The binder covers a largely helical surface of its target, a TusE/DsrC/DsvC family sulfur relay protein, where hydrophobic side chains lie among charged ones and loops border the helices. The binder is a 94-residue minibinder.

Target sequence: MTSIESTGQPALILCTEDGTEIEFDEEGYFMDETQWSEAVCRKLAAQCGLTEMQDQHWKVLYAYREFYAYNGRAPLNKHLKSATGMSVLEMERLFPGGLKNGARRLCGLPNPKTCQ

Starting binder sequence: MEEIIKIIEENPEKYKRLLEESVEFVESHDPDFLNDEEMEKAMKEIEKEFLKKLGKSFKNEELAKVFVRIAFSLYYGDYPIDEEDYKILRLLIQ

Folding the sequences together gives this model.
Amino acid sequence: MTSIESTGQPALILCTEDGTEIEFDEEGYFMDETQWSEAVCRKLAAQCGLTEMQDQHWKVLYAYREFYAYNGRAPLNKHLKSATGMSVLEMERLFPGGLKNGARRLCGLPNPKTCQ
Amino acid sequence: MEEIIKIIEENPEKYKRLLEESVEFVESHDPDFLNDEEMEKAMKEIEKEFLKKLGKSFKNEELAKVFVRIAFSLYYGDYPIDEEDYKILRLLIQ
Repeated sequence: MTSIESTGQPALILCTEDGTEIEFDEEGYFMDETQWSEAVCRKLAAQCGLTEMQDQHWKVLYAYREFYAYNGRAPLNKHLKSATGMSVLEMERLFPGGLKNGARRLCGLPNPKTCQ
Repeated sequence: MEEIIKIIEENPEKYKRLLEESVEFVESHDPDFLNDEEMEKAMKEIEKEFLKKLGKSFKNEELAKVFVRIAFSLYYGDYPIDEEDYKILRLLIQ
């Protein structure tokens, strides 16, 4: 499992109830993927209008995270299809902003521009 | 672009179904590529076959090319999608 270093100054900070500050870049991606948690994810999802996370949402988000943990790079959408058993369009419909502009941020992986 | 949006809005259920068919078309071919050059070559090859099989379902070739680009971007995720194509995707996903 490979960690990716932060590559910039944080543009946004989210404070959790325990006082932890979680840093995001200008495009809204986690600067440190190890700060991701379901609680943090729920707060981010609520900000984009997804107020109740369902099993299918978590299945997609964990598919992103598990692929990244194993491969050191983000999955393509076809890899998510294989991992979840959902069609690409089903996954695209699940998230406000779809996969690219929704789930990709919610899953806690680093910015695509810094992730190979 | 506004002309394309008007065409879609005149028959939204047709084009939502065509989007599903477009993604399925790309999936059925599932090309492999190792780099951006191969990815672009694969896209051009798929576009050619897409137009042969599904092109007549679209009002014009420009619109068919929009759909295969969107489908390719949806299936792979890392294929770039420009702002205009993305707007059409969001219209169809609603």

All structures and outcomes here are computed, with a modelled interface deciding each verdict in place of an assay. Each step alters the running best, initially the starting design, and only improvements carry forward. Residues belong to the binder unless marked as the target's.

Is the variant with Glu27 to Asp, Leu63 to Ile and Glu83 to Asp an improvement on the running best?

Prediction: No, a step backward. In helix 2, Asp27 forms a salt bridge with target Lys81, where Glu27 only packed. However, the binder shifts, losing the bridge from Glu20 to target Arg93. Positions 63 and 83 make no steady contact, and no single substitution can be blamed.

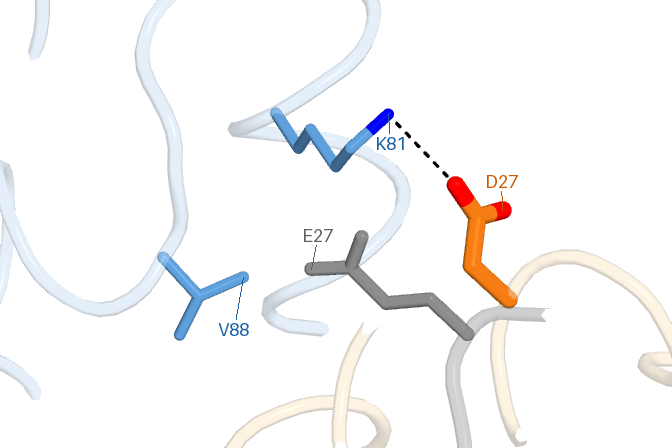
Glu27 to Asp beside target Lys81 and Val88, with the old side chain gray, the new one orange and target residues blue. Each close-up shows one of several predicted models, with close polar atoms joined by dashes; a bond that most other predictions lack is treated as absent in the text.

Would Glu27 to Tyr and Leu74 to Met make a stronger or weaker binder?

Prediction: Much weaker. Both side chains touch more of the target, with Met74 in helix 4 reaching target Leu89. Yet Tyr75 and Tyr76 lose their backbone hydrogen bonds to target Lys78 and Asn77, respectively, which extra packing apparently cannot replace.

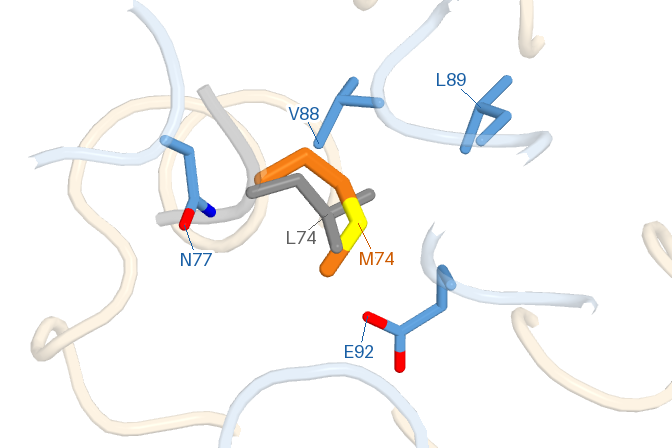
Leu74 to Met among target Asn77, Val88, Leu89 and Glu92.

Does the design gain or lose affinity with Glu27 to Asp, Leu74 to Glu and Arg90 to Pro?

Prediction: It loses a great deal. Glu74 brings a like charge close to target Glu92, while Pro90 removes the salt bridge to that same residue. Proline may also distort helix 5.

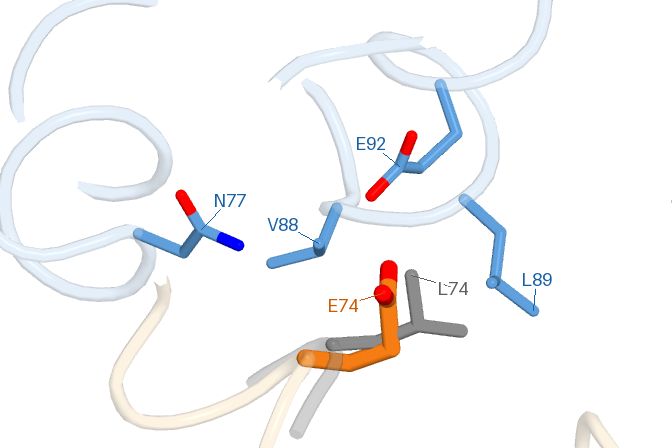
Leu74 to Glu among target Asn77, Val88, Leu89 and Glu92.

What do Asp30 to Ile and Leu74 to Ile do to binding?

Prediction: They weaken it sharply. Loop residue 30 gives up its salt bridge to target Lys78, and Tyr75 loses its backbone bond there. Ile74, branched closer to the backbone than leucine, trades contact with target Glu92 for target Leu89.

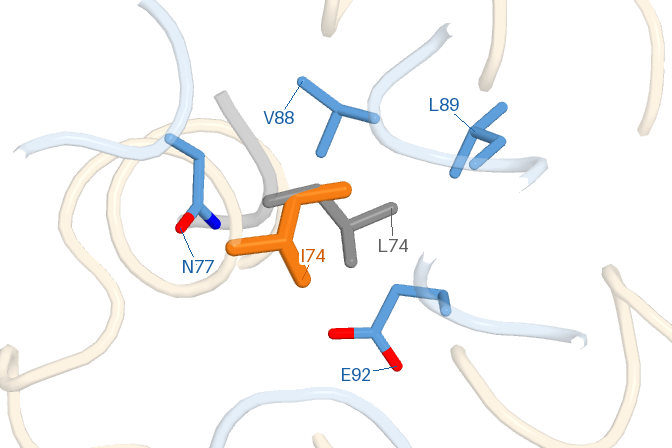
Leu74 to Ile among target Asn77, Val88, Leu89 and Glu92.

Taking Leu19 to Val, Tyr75 to Glu and Arg90 to Lys together, is the binder better, worse or equivalent?

Prediction: Far worse. The original residues meet target Leu89, Lys78 and Glu92, respectively. The variant cannot be placed reliably on the target, so there are no new contacts to explain the loss.

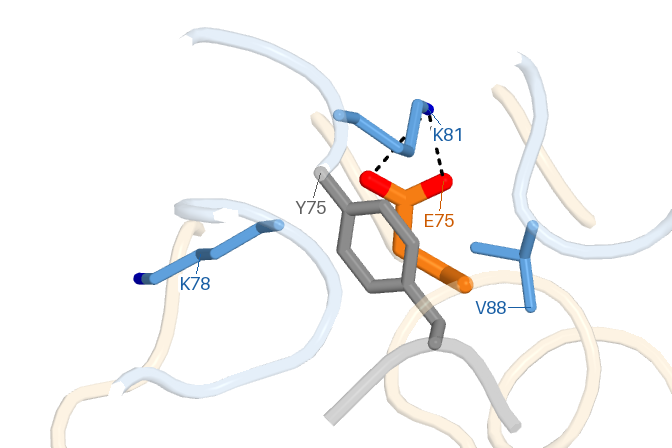
Tyr75 to Glu with target Lys78, Lys81 and Val88.

Do Pro31 to Lys and Asp32 to Glu improve on the running best?

Prediction: Yes, an improvement, and both carry forward. In this loop, Glu32 keeps the salt bridge to target Lys78, which residue 31 still only grazes. Elsewhere, Ile93 gains a backbone hydrogen bond to target Arg93. A longer acid or a freer loop may help, but their effects are not separated.

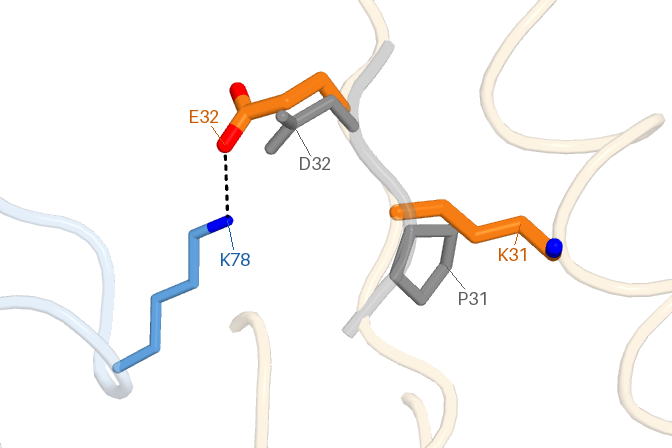
Asp32 to Glu and Pro31 to Lys beside target Lys78.

With Glu20 to Asp, Glu27 to Asp and Glu32 to Ala, is binding stronger or weaker?

Prediction: Much weaker. The shorter Asp20 in helix 2 scarcely reaches target Leu89 and Arg93, and Ala32 has no charge to pair with target Lys78. Asp27 keeps the bridge to target Lys81 that Glu27 makes in the running best.

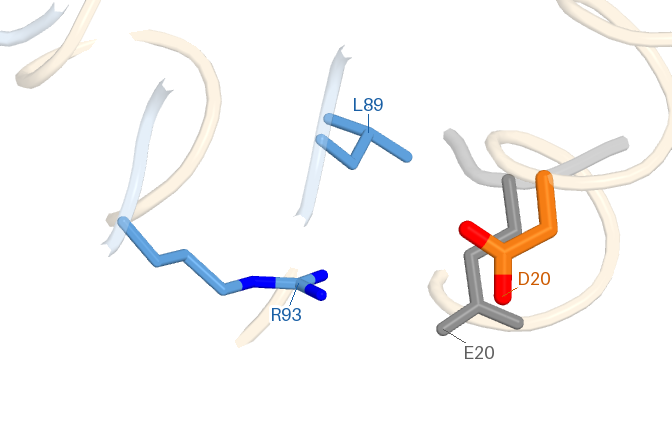
Glu20 to Asp with target Leu89 and Arg93.

Is affinity gained or lost through Val23 to Tyr and Tyr75 to Gln?

Prediction: Much is lost. Val23 lies against target Val88 and Leu89, and Tyr75 against target Lys78. Crowding at one site and a missing ring at the other are plausible causes, though the variant has no dependable placement to confirm either.

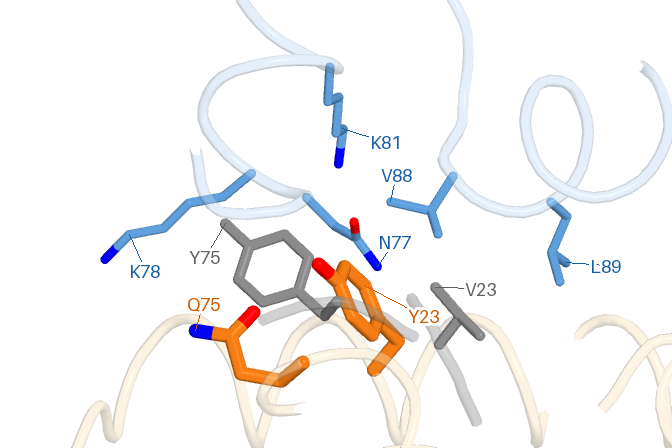
Tyr75 to Gln and Val23 to Tyr with target Asn77, Lys78, Lys81, Val88 and Leu89.

How do Lys31 to Glu, Gly77 to Tyr and Arg90 to Asn affect binding?

Prediction: They weaken it greatly. Glu31 gains a backbone hydrogen bond to target Lys78, but the new loop ring at 77 only brushes the target. Asn90 drops the bridge to target Glu92, and Tyr76 and Ile93 lose their backbone bonds.

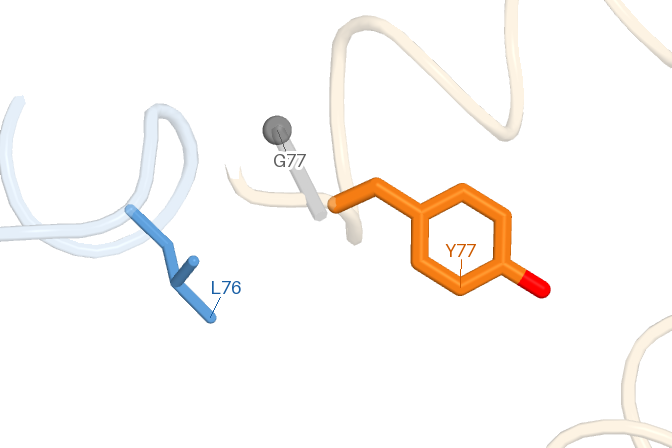
Gly77 to Tyr near target Leu76, with the old binder laid onto the new pose.

Do Asp30 to Phe, Glu32 to Ala and Tyr75 to Ser give a better, worse or equivalent binder?

Prediction: A far worse one. Both loop salt bridges to target Lys78 vanish, along with the Tyr75 ring against it. The binder shifts, with Phe30 meeting target Leu76 and the backbone of Ser75 bonding to target Asn77.

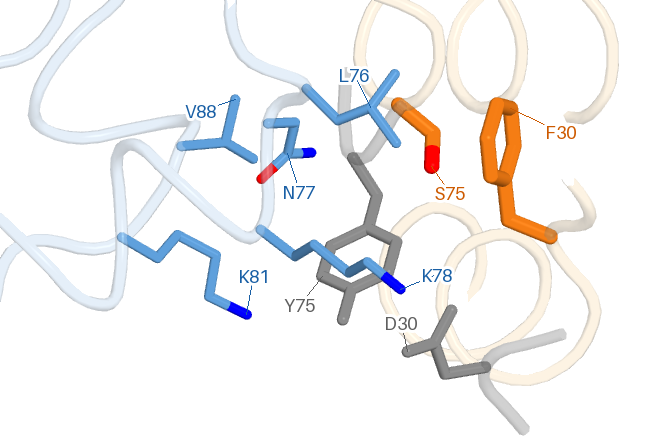
Tyr75 to Ser and Asp30 to Phe with target Leu76, Asn77, Lys78, Lys81 and Val88.

Would Glu27 to Arg, Glu32 to His and Tyr75 to Leu improve the running best?

Prediction: No, a long step backward. The acids paired with target Lys81 and Lys78 are gone, as is the Tyr75 ring. Arginine may repel those lysines, but the modelled arrangement is too uncertain to tell.

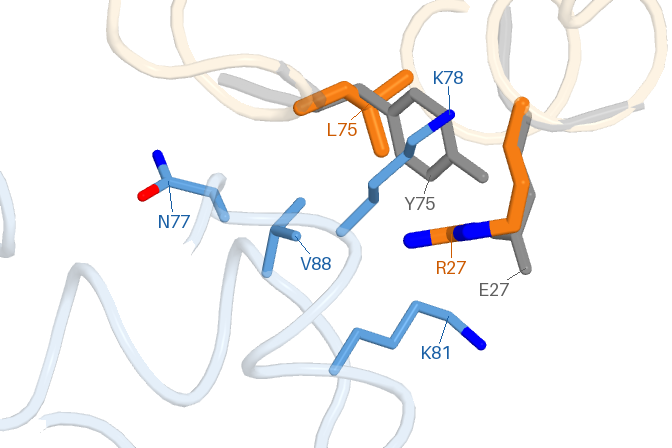
Tyr75 to Leu and Glu27 to Arg, laid onto the earlier design's pose, with target Asn77, Lys78, Lys81 and Val88.

Would Glu2 to Lys, Leu19 to Phe and Lys31 to Pro leave the binder stronger or weaker?

Prediction: Weaker. Phe19 rests on target Leu89 as leucine did, position 2 has no steady contact, and Pro31 only skims target Lys78. Glu27 loses its bridge to target Lys81, but the substituted sites themselves explain little.

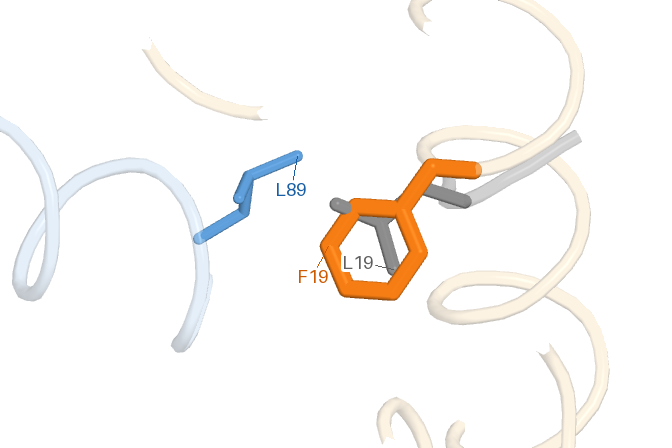
Leu19 to Phe beside target Leu89.

Does a variant with Glu27 to Tyr and Ile93 to Phe gain or lose affinity?

Prediction: It loses heavily. Tyr27 exchanges the bridge to target Lys81 for contact with target Val88, and Phe93 in helix 5 extends to target Leu89. Residues 76 and 93 lose their backbone bonds, suggesting that the larger rings disturb the fit.

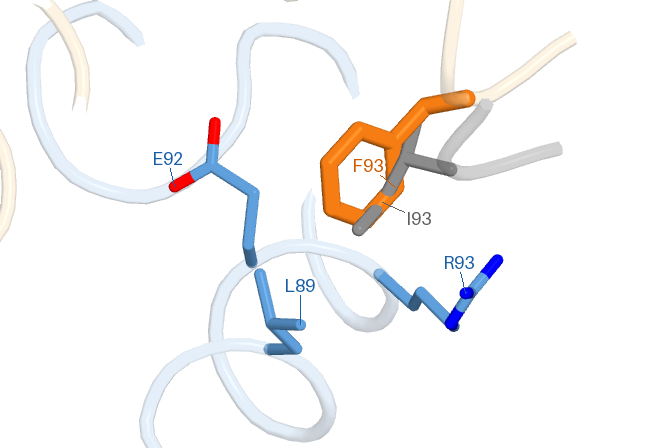
Ile93 to Phe with target Leu89, Glu92 and Arg93.

What happens to binding with Ser73 to Lys, Leu74 to Gly and Tyr76 to Phe?

Prediction: It weakens severely. Gly74 keeps its backbone bond to target Asn77 but has no side chain to lay on target Glu92. Phe76 still touches target Lys78 yet loses its bond to target Asn77, and Lys73 finds no steady partner.

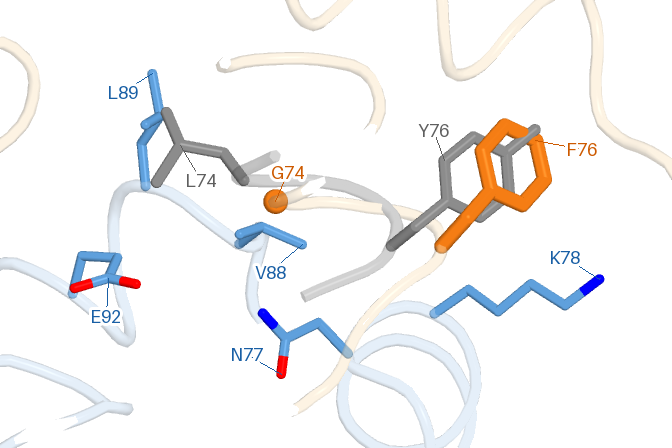
Leu74 to Gly and Tyr76 to Phe with target Asn77, Lys78, Val88, Leu89 and Glu92.

Is the binder better, worse or equivalent after Glu27 to Asp and Lys31 to Val?

Prediction: Far worse. Local contacts change little, but the binder shifts, parting Asp78 from target Leu76 and Arg90 from target Glu92. Branched valine might reshape the loop, though the contacts leave the cause open.

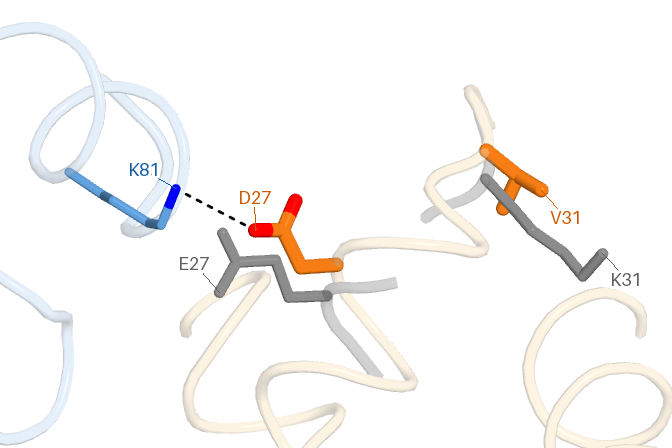
Glu27 to Asp and Lys31 to Val with target Lys81.

Are Tyr86 to Asn and Ile93 to Ser an improvement on the running best?

Prediction: No, a large setback. Asn86 loses tyrosine's light touch on target Gly97 and Asn101. Ser93 gives up packing against target Glu92 and the backbone bond to target Arg93, so these smaller side chains probably loosen helix 5's hold.

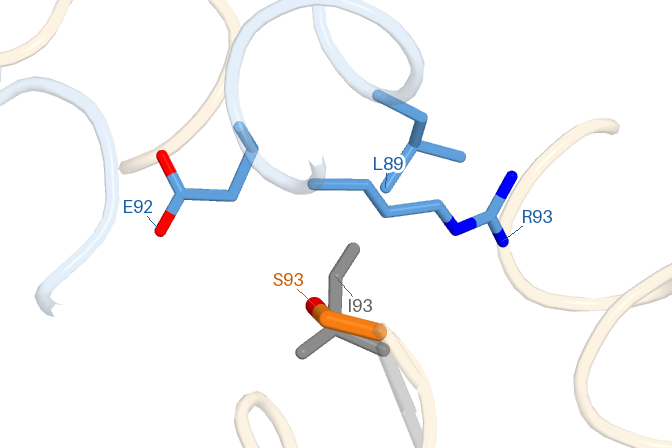
Ile93 to Ser with target Leu89, Glu92 and Arg93.

Would Glu20 to Arg, Glu27 to Asp and Asp78 to Val produce a stronger or weaker binder?

Prediction: Stronger, and all three carry forward. Arg20 still lies on target Leu89, without the bridge to target Arg93, and Asp27 pairs with target Lys81. Loop residue 78 stays against target Leu76, which plausibly suits hydrophobic valine better than an acid, although no substitution earns the credit alone.

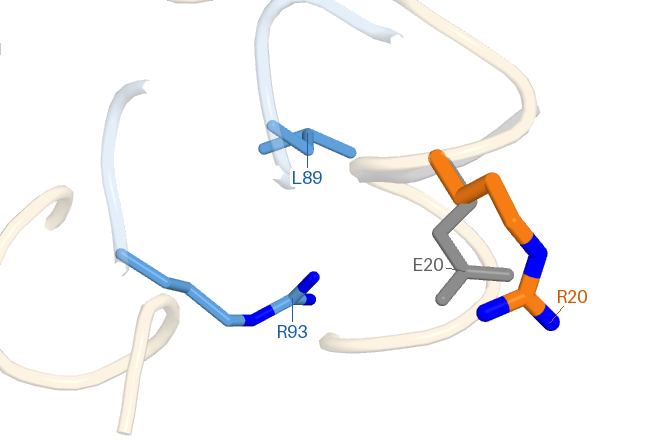
Glu20 to Arg with target Leu89 and Arg93.

Do Arg17 to Glu, Lys31 to Ala and Leu63 to Ile raise or lower affinity?

Prediction: They lower it. None of these positions does more than graze the target, before or after. Ile93 loses its backbone bond to target Arg93, for reasons the contacts do not reveal.

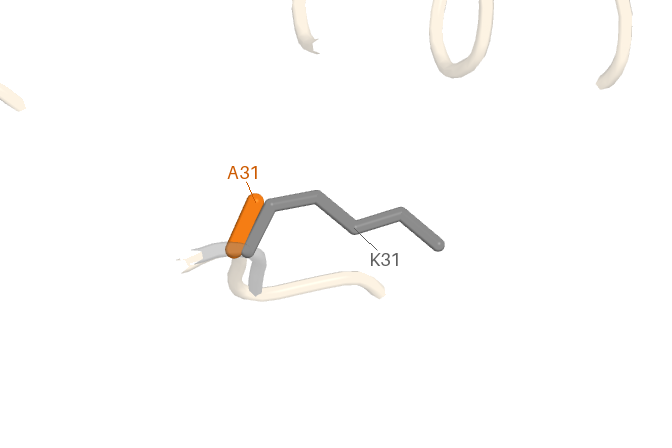
Lys31 to Ala, with no target residue close enough to draw.

The overall best design carries Glu20 to Arg, Glu27 to Asp, Pro31 to Lys, Asp32 to Glu and Asp78 to Val. It is predicted to bind far better than the start, with a confidently modelled interface.

Final sequence: MEEIIKIIEENPEKYKRLLRESVEFVDSHDKEFLNDEEMEKAMKEIEKEFLKKLGKSFKNEELAKVFVRIAFSLYYGVYPIDEEDYKILRLLIQ

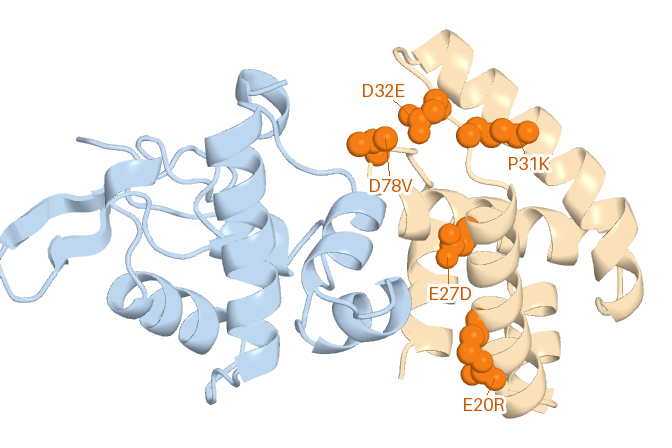
The final complex, with the target pale blue, the binder pale orange and side chains that differ from the start as orange spheres.

What, then, does this target want from a binder? The predictions favor acids facing its lysines: Asp30 and Glu32 for target Lys78, and an acid at 27 for target Lys81. Asp27 appears in both improved and poorer variants, so its advantage over glutamate is unproven. They also favor keeping Leu74, Tyr75 and Tyr76, which combine side-chain packing with backbone bonds to target Asn77 and Lys78.

Around these, the favored design covers target Leu89 with Leu19, Val23 and the long side chain of Arg20, and target Leu76 with hydrophobic Val78. Helix 5 supplies Tyr86 to hydrogen-bond with target Asn101, positive Arg90 for target Glu92, and aliphatic Ile93 against target Glu92 and Arg93.

Because the substitutions come in groups, the cautions apply to combinations. The predictions disfavor those that strip the lysine-facing acids, replace Leu74, Tyr75 or Arg90, put aromatic rings at 19, 23, 27 or 93, or exchange Lys31, however lightly it touches the target.